Binder recognition of a HalOD1 output domain-containing protein

An isoleucine projects from a helix of the target, a nonpolar side chain with several charged neighbors. The target is a HalOD1 output domain-containing protein from Halobacteria, possibly a single domain of it, and the binder is a 69-residue minibinder. The structures described here, and every gain or loss of binding, are computed rather than measured.

Target sequence: MTAAHCPPSDRKMVIELCEALDEHNVDLDSTPLHQYVDPEALERVVNSVDDDFEITFRVEAISVTVTPKGVQTQRRE

Starting binder: SLEYLYELSEHQLRMAFKYIRVLYRADGVEGERYREWVSAFLRAVREKGKERLYREFERWLEAVRRANQ

Here is the predicted structure of the unmutated complex.
């Protein structure tokens, strides 16, 4: 059995995540994002949930919340 | 839908390319799961008339491929 017809992930949410982290001066070239979240797994959840959801995690001092509407970030001490 | 790529500002295109660099560090651009999206992204950059940005991104990708064999 093959998934002969899987449309490519649009990756809009991951780009929003990267933009939000960059606004808080997280250097994505030196920060091992995979140690905090698997971006592909996050995309799969976002693309598969047909309801409201909220995923929260931290990247360094930044608290990240992902919902169907987008990515929200807040610096924590 | 990939239409949003044509709405991105130059700053957002650079952020998207940073994400591509993260993918390269993890797996390179080789897997089927990334290839189509990366190609569509580069096509959008070029079709938006961002030739200098497009060449900057291509140069980086070529350098990474050379370093990875």
């Amino acid at each position: 059995m093959t998934a002969a017809h899987c449309p490519p992930s649009d990756r809009k949410m991951v780009i929003e995540l990267c933009e939000a982290l960059d606004e808080h001066n997280v250097d994505l070239d030196s920060t091992p994002l995979h140690q905090y979240v698997d971006p592909e797994a996050l995309e799969r959840v976002v693309n598969s949930v047909d309801d409201d959801f909220e995923i929260t995690f931290r990247v360094e001092a930044i608290s990240v919340t992902v919902t169907p509407k987008g990515v929200q970030t807040q610096r924590r001490e | 839908s990939l239409e949003y790529l044509y709405e991105l500002s130059e700053h957002q295109l650079r952020m998207a390319f940073k994400y591509i660099r993260v993918l390269y560090r993890a797996d390179g651009v080789e897997g089927e799961r990334y290839r189509e999206w990366v190609s569509a992204f580069l096509r959008a950059v070029r079709e938006k008339g961002k030739e200098r940005l497009y060449r900057e991104f291509e140069r980086w990708l070529e350098a990474v491929r050379r370093a990875n064999q």

The binder's second helix initially lies across the site, with A16 against that isoleucine, target I15, and Y19 among target R11, V14, C18 and P39. Binder K18 and R21 form salt bridges with target D22 and D29. Binder Y4, on the first helix, and W37, on the third, both reach target D10 and I15. Each candidate is made from and compared with the template, the best design so far.

The first candidate combines Q12M, A16Y and Y34G. Binder Q12 grazes target I15 and E19, A16 rests on target I15, and Y34 contacts target R11 and hydrogen-bonds to target E40. Predicted affinity falls sharply, and no reliable pose emerges. Crowding at position 16 or loss of the ring at 34 could be responsible, but the edits cannot be separated.

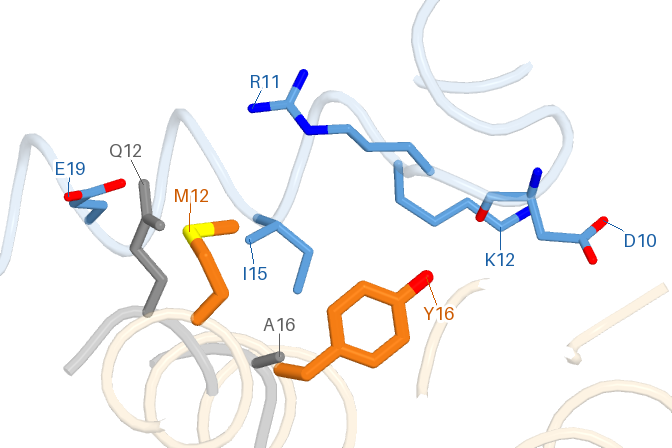
A16Y and Q12M near target D10, R11, K12, I15 and E19, with old side chains gray, new ones orange and target residues blue. Each close-up shows one of several predicted models, with close polar atoms joined by dashes; the text follows the consensus of the predictions, so the two can differ.

W37Y alone replaces the tryptophan that lies against target D10, R11 and I15 and hydrogen-bonds to the backbone of D10. The modelled interaction gets much weaker, and the binder's placement becomes uncertain. Tyrosine probably cannot reproduce both the breadth of the indole and the position of its hydrogen-bond donor.

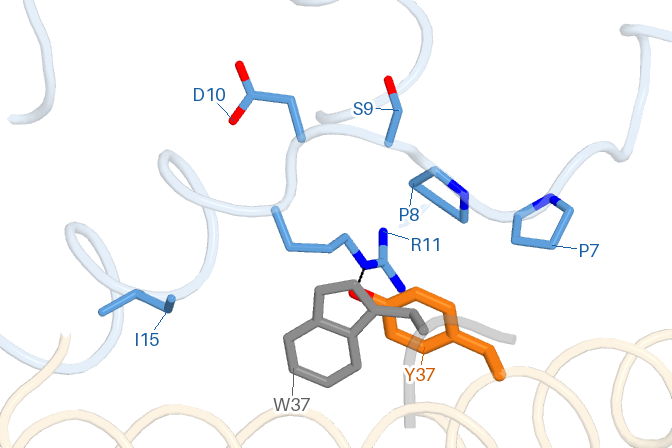
W37Y beside target P7 through R11 and I15.

A16E, Y19I and Y34F come together. Binder A16 touches target I15, Y19 hydrogen-bonds to target R11 while covering V14, C18 and P39, and Y34 meets target R11 and E40. By the model, this candidate is far less likely to bind. Its contacts are unresolved, although a carboxylate facing target I15 and a shorter side chain at 19 are both plausible liabilities.

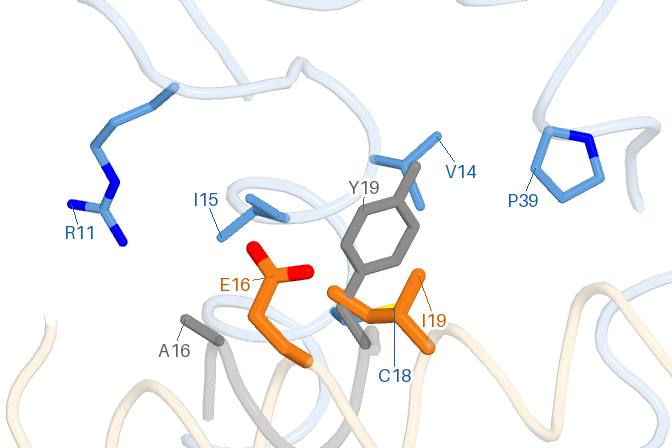
Y19I and A16E with target R11, V14, I15, C18 and P39.

The next candidate carries M15F, E36V and W37K. Binder M15 lies along target E19 and D22, E36 has no lasting contact, and W37 covers target D10, R11 and I15. The set is computed to be strongly unfavorable and yields no dependable complex. Losing the indole may be sufficient, given the result of W37Y.

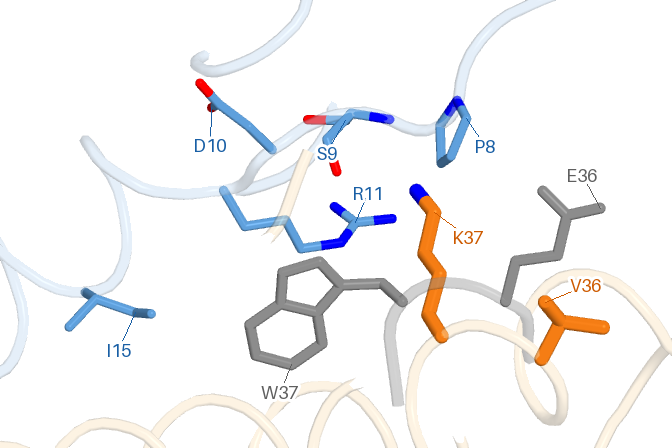
W37K and E36V, laid onto the template's pose, near target P8 through R11 and I15.

Y19D puts a short acid in place of the second-helix tyrosine that spans target R11, V14, C18 and P39. Predicted affinity falls. The aspartate cannot be located with confidence, and any attraction to target R11 presumably fails to repay the lost cover over nonpolar surface.

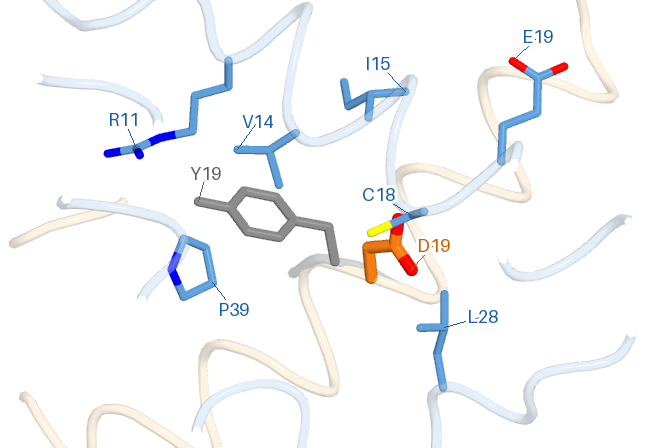
Y19D, laid onto the template's pose, with target residues including R11, V14, C18 and P39.

W37Q substitutes a flexible amide for the third-helix indole that rests on target D10, R11 and I15. The edit is expected to reduce affinity greatly, and no convincing pose is found. Glutamine could in principle still donate a hydrogen bond to the target backbone, so the broad ring surface is probably the more important loss.

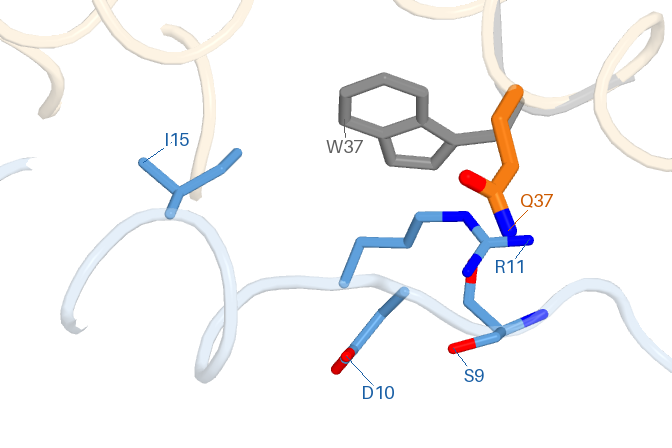
W37Q, laid onto the template's pose, near target S9, D10, R11 and I15.

Y19R puts a positive charge where the binder's tyrosine covers target R11, V14, C18 and P39. It is accompanied by G31S in a binder loop and A40V in the third helix, where neither original residue steadily touches the target. These edits are computed to be unfavorable. No clear binding mode results, and arginine, like aspartate, may be a poor match for target V14 and P39, though it is not tested alone.

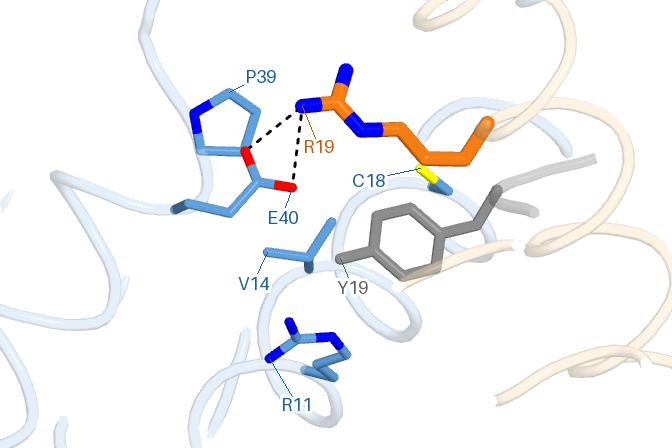
Y19R among target R11, V14, C18, P39 and E40.

With Y19V, a small hydrophobic residue replaces the ring over target V14, C18 and P39 and the hydroxyl near target R11. The candidate is much less likely to bind, by the model, and has no settled pose. Nonpolar character alone seems insufficient, since valine lacks both the reach and the hydrogen bonding of tyrosine.

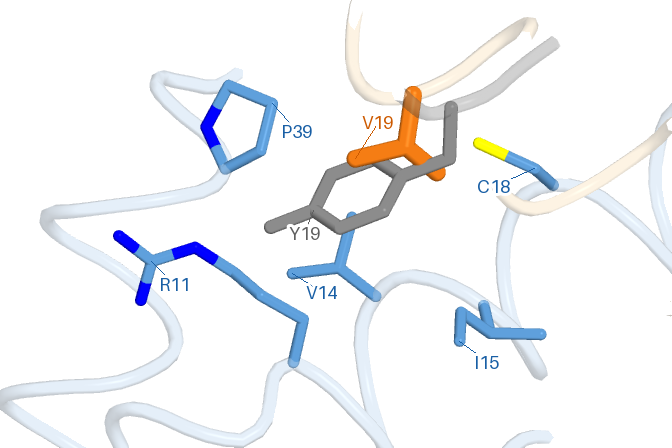
Y19V facing target R11, V14, I15, C18 and P39.

Y6D, V22I and D27Y alter the binder's first two helices. Binder V22 only brushes target L28 and H34, while Y6 and D27 make no persistent contact. Predicted affinity rises, and the candidate becomes the template with all three edits. Binder I22 now rests against target L28, whereas D6 and Y27 find no steady partner. Elsewhere, binder H11 meets target E19, L2 leaves target D10, and Y4 moves its hydrogen bond from the backbone of target D10 to that of R11 and releases target I15. The extra carbon of isoleucine may fill a gap beside the target leucine, but the gain belongs to the set.

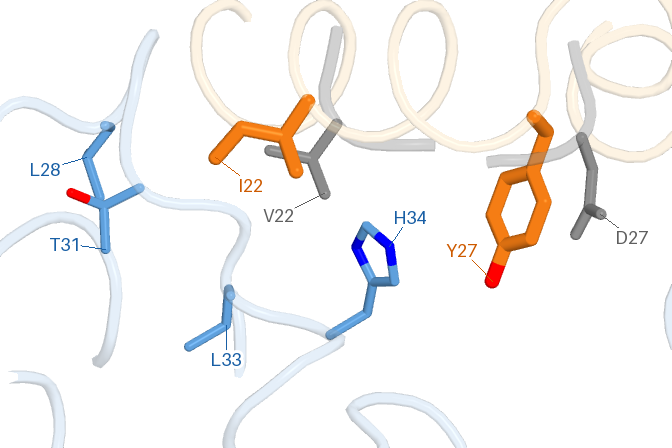
V22I and D27Y with target L28, T31, L33 and H34.

Q12M and K18H are then combined with the reversal I22V. In the template, binder Q12 hydrogen-bonds to target E19, and K18 and I22 both lean on target L28. The modelled interaction weakens greatly, leaving no trustworthy pose. Methionine cannot replace the amide's hydrogen bond, and the shorter residues may uncover target L28; either could contribute.

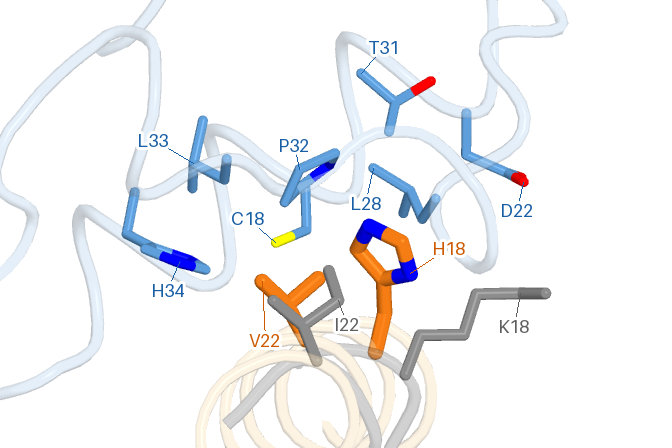
I22V and K18H, laid onto the template's pose, near target residues including D22, L28, L33 and H34.

L2F, Q12F and R33M introduce nonpolar side chains where binder L2 skims target P8 and S9, Q12 bonds to target E19, and R33 forms a salt bridge with target E40. Predicted affinity drops steeply. No new contacts can be assigned, but removing the polar partners of both target glutamates is a possible cause.

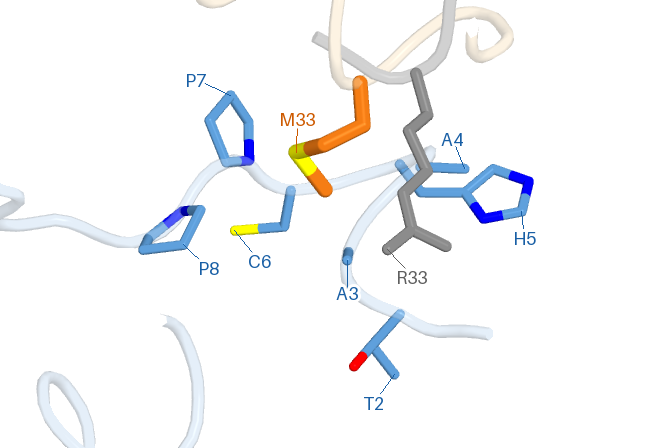
R33M, laid onto the template's pose, with target T2 through P8.

L42K places a charge on the binder's third helix, at a leucine with no steady target contact. The edit is computed to be highly unfavorable. The lysine also stays off the target, yet the binder adopts a different pose. Direct contacts do not explain this; the leucine may support the binder's own fold.

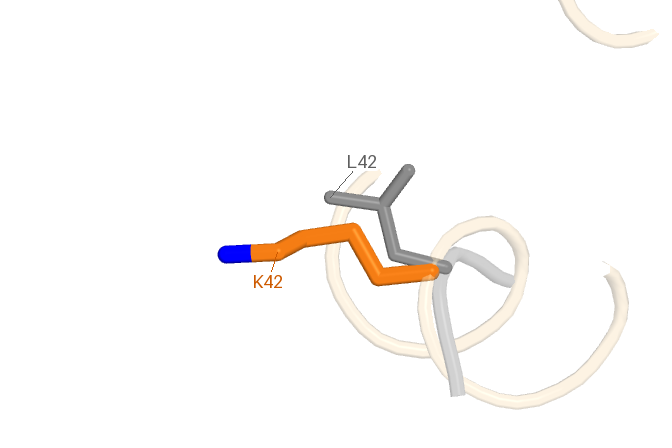
L42K, with the template laid onto the new pose and no target residue near enough to draw.

A16I enlarges the second-helix alanine that sits against target I15. Predicted affinity rises markedly, and this candidate becomes the template. Binder I16 keeps the same partner as the pose shifts, L8 joins it on target I15, and Y19 gains packing and a hydrogen bond with target E40. Binder Y4 gives up target D10 and R11. The branched aliphatic side chain probably fits the target isoleucine more fully than a methyl group does, helping a small hydrophobic cluster to form.

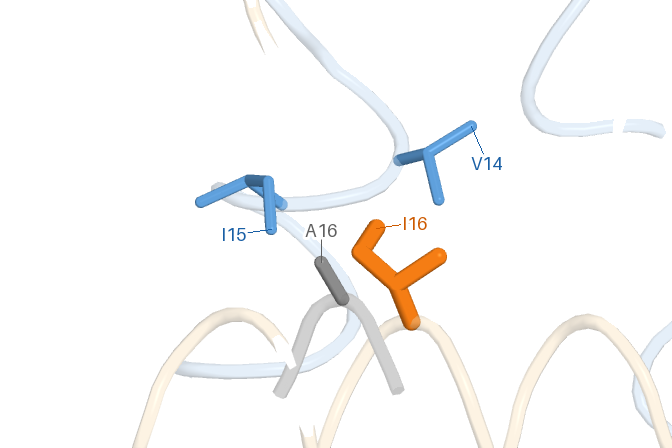
A16I beside target V14 and I15.

E3A and V29A accompany the reversal I16A. Of the binder residues replaced, only I16 has a steady partner, target I15. The modelled interaction becomes far weaker. Alanine still touches target I15, but the pose shifts, binder L8 loses that residue and Y19 loses target E40. New contacts from binder H11, Y27 and Y34, to target E19, D38 and R11 respectively, apparently do not compensate. The result agrees with the value of isoleucine at 16, although the other edits may add to the loss.

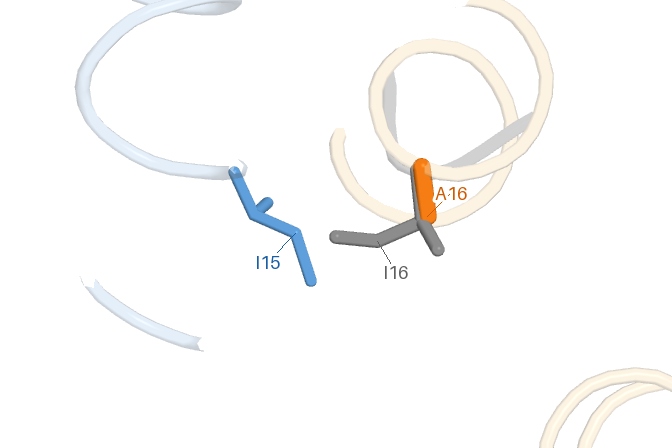
I16A beside target I15, with the template laid onto the new pose.

E3A and V29A next appear with E30Y, leaving binder I16 in place. Position 3 is in the binder's first helix, 29 and 30 are in a loop, and none holds a target contact. By the model, binding is far less likely, and the pose is indeterminate. The contacts offer no explanation, which is further reason not to blame the preceding loss wholly on I16A.

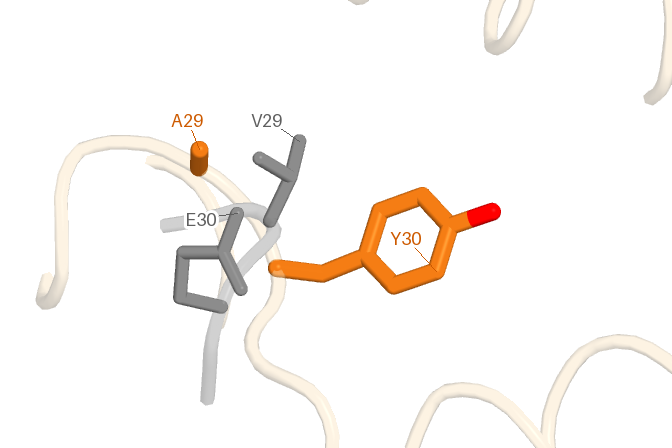
E30Y and V29A, laid onto the template's pose, with no target residue near enough to draw.

Another candidate combines G31S, R33Y and K50L. Binder loop residues G31 and K50 have no stable target partner, while R33, on the third helix, forms salt bridges with target D38 and E40 but lies near the like charge of target R44. The set is expected to enhance affinity, and all three edits enter the template. Binder Y33 lies against target E40 and E43 and hydrogen-bonds to the latter, and S31 grazes target E40. Binder K18 and L23 gain contact with target D29 and P39, and Y27 bonds to target D38. Meanwhile binder Y19 releases target E40, and R25 loses its bond to the backbone of target D29. Tyrosine may suit this mixed-charge surface by engaging the acids without repelling the arginine, though its share of the gain is not isolated.

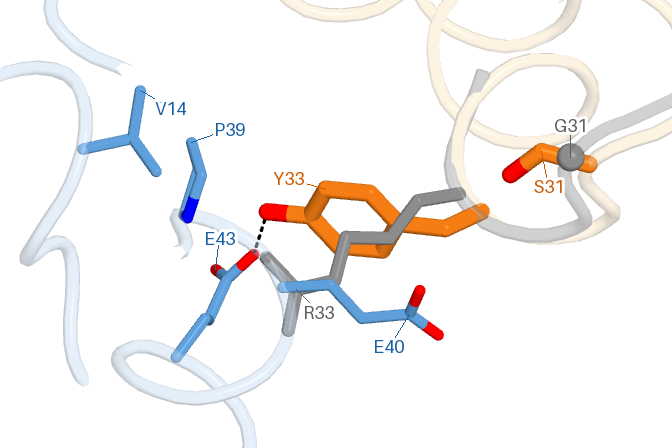
R33Y and G31S near target V14, P39, E40 and E43, with the earlier binder laid onto the new pose.

Y33W enlarges the ring that contacts target E40 and bonds to target E43. Predicted affinity falls a long way. In a shifted pose, the tryptophan lies against target E40 and R44, and the contact with E43 is gone. This suggests that tyrosine's shape and hydroxyl matter more here than aromatic area.

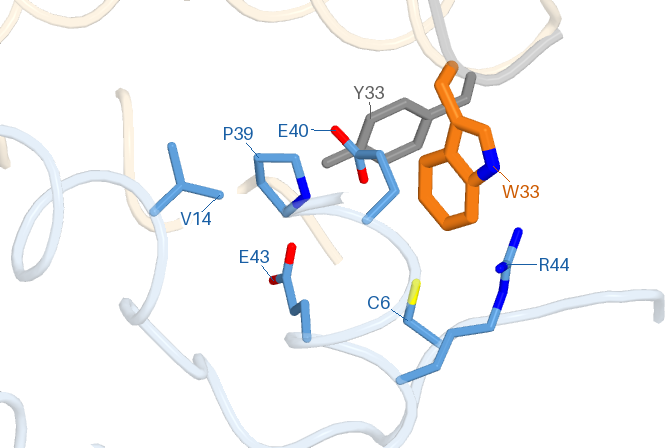
Y33W with target residues including P39, E40, E43 and R44.

L8M, Y19F and R25P are made together. Binder L8 touches target I15, Y19 covers target V14 and P39, and R25 lightly meets target L28, D29 and H34. The combination is computed to be very unfavorable, with no well-defined complex. Proline may distort the second helix, so the result does not establish a need for the hydroxyl at 19.

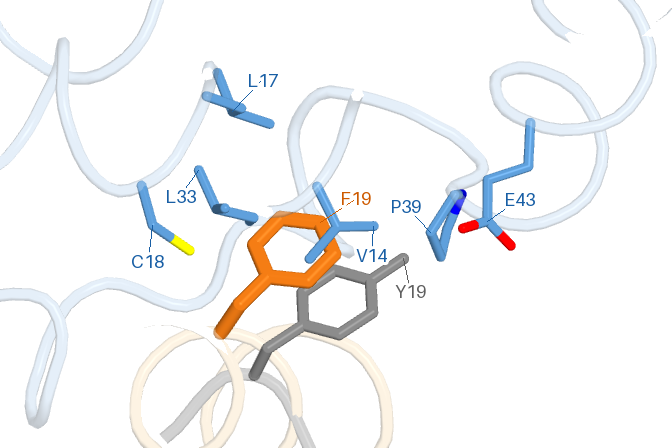
Y19F among target V14, L17, C18, L33, P39 and E43.

M15E replaces the second-helix methionine that stretches over target C18, E19 and D22. The modelled interaction gets much weaker, and the template is retained. The candidate takes a different pose, in which the glutamate only brushes target A4. Repulsion from target E19 and D22, along with lost nonpolar contact, is the likely reason.

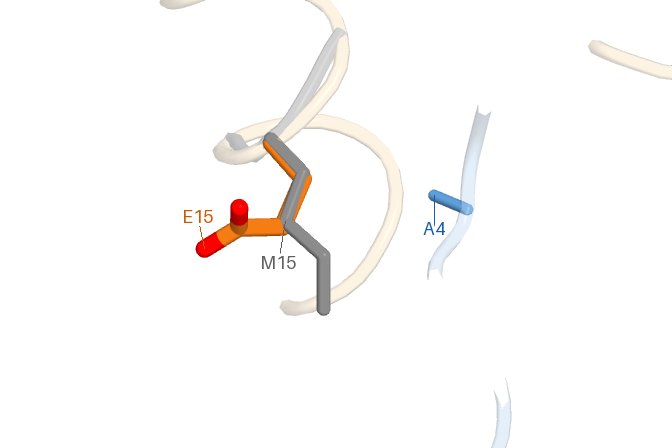
M15E near target A4, with the template laid onto the new pose.

The best design overall is the template carrying Y6D, A16I, V22I, D27Y, G31S, R33Y and K50L. Its predicted affinity is far above that of the starting binder, and its interface is modelled with confidence.

Final binder: SLEYLDELSEHQLRMIFKYIRILYRAYGVESEYYREWVSAFLRAVREKGLERLYREFERWLEAVRRANQ

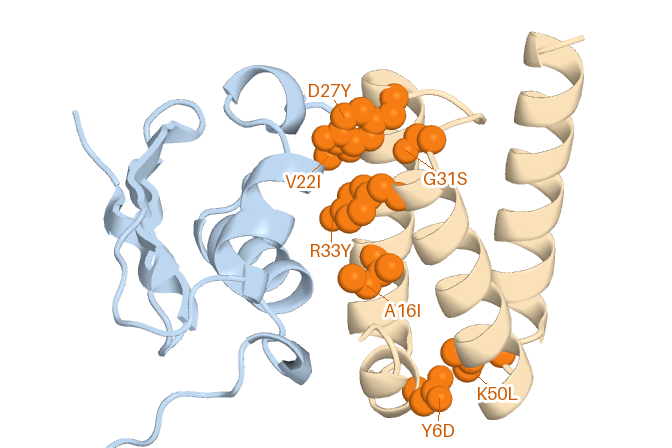
The whole final complex, with the target pale blue, the binder pale orange and side chains that differ from the start as orange spheres.

The predictions favor a binder that surrounds target I15, using isoleucine at 16 with support from Y4, L8 and Q12. They also favor tyrosine at 19, over target V14 and P39, and tryptophan at 37, which finishes against target V14. Methionine suits binder position 15, across target C18, E19 and D22, and tyrosine is preferred to tryptophan at 33, where it bonds to target E43. Isoleucine at 22, against target L28, L33 and H34, has support only from combined edits. Around these contacts, binder Q12, K18, R21 and Y27 supply polar partners for target E19, D27, D29 and D38, respectively.

The predictions disfavor an acid at binder position 15, small or charged residues at 19, and smaller replacements for W37. Positions off the interface also call for care, since a lysine at binder position 42 is enough to lower predicted affinity greatly.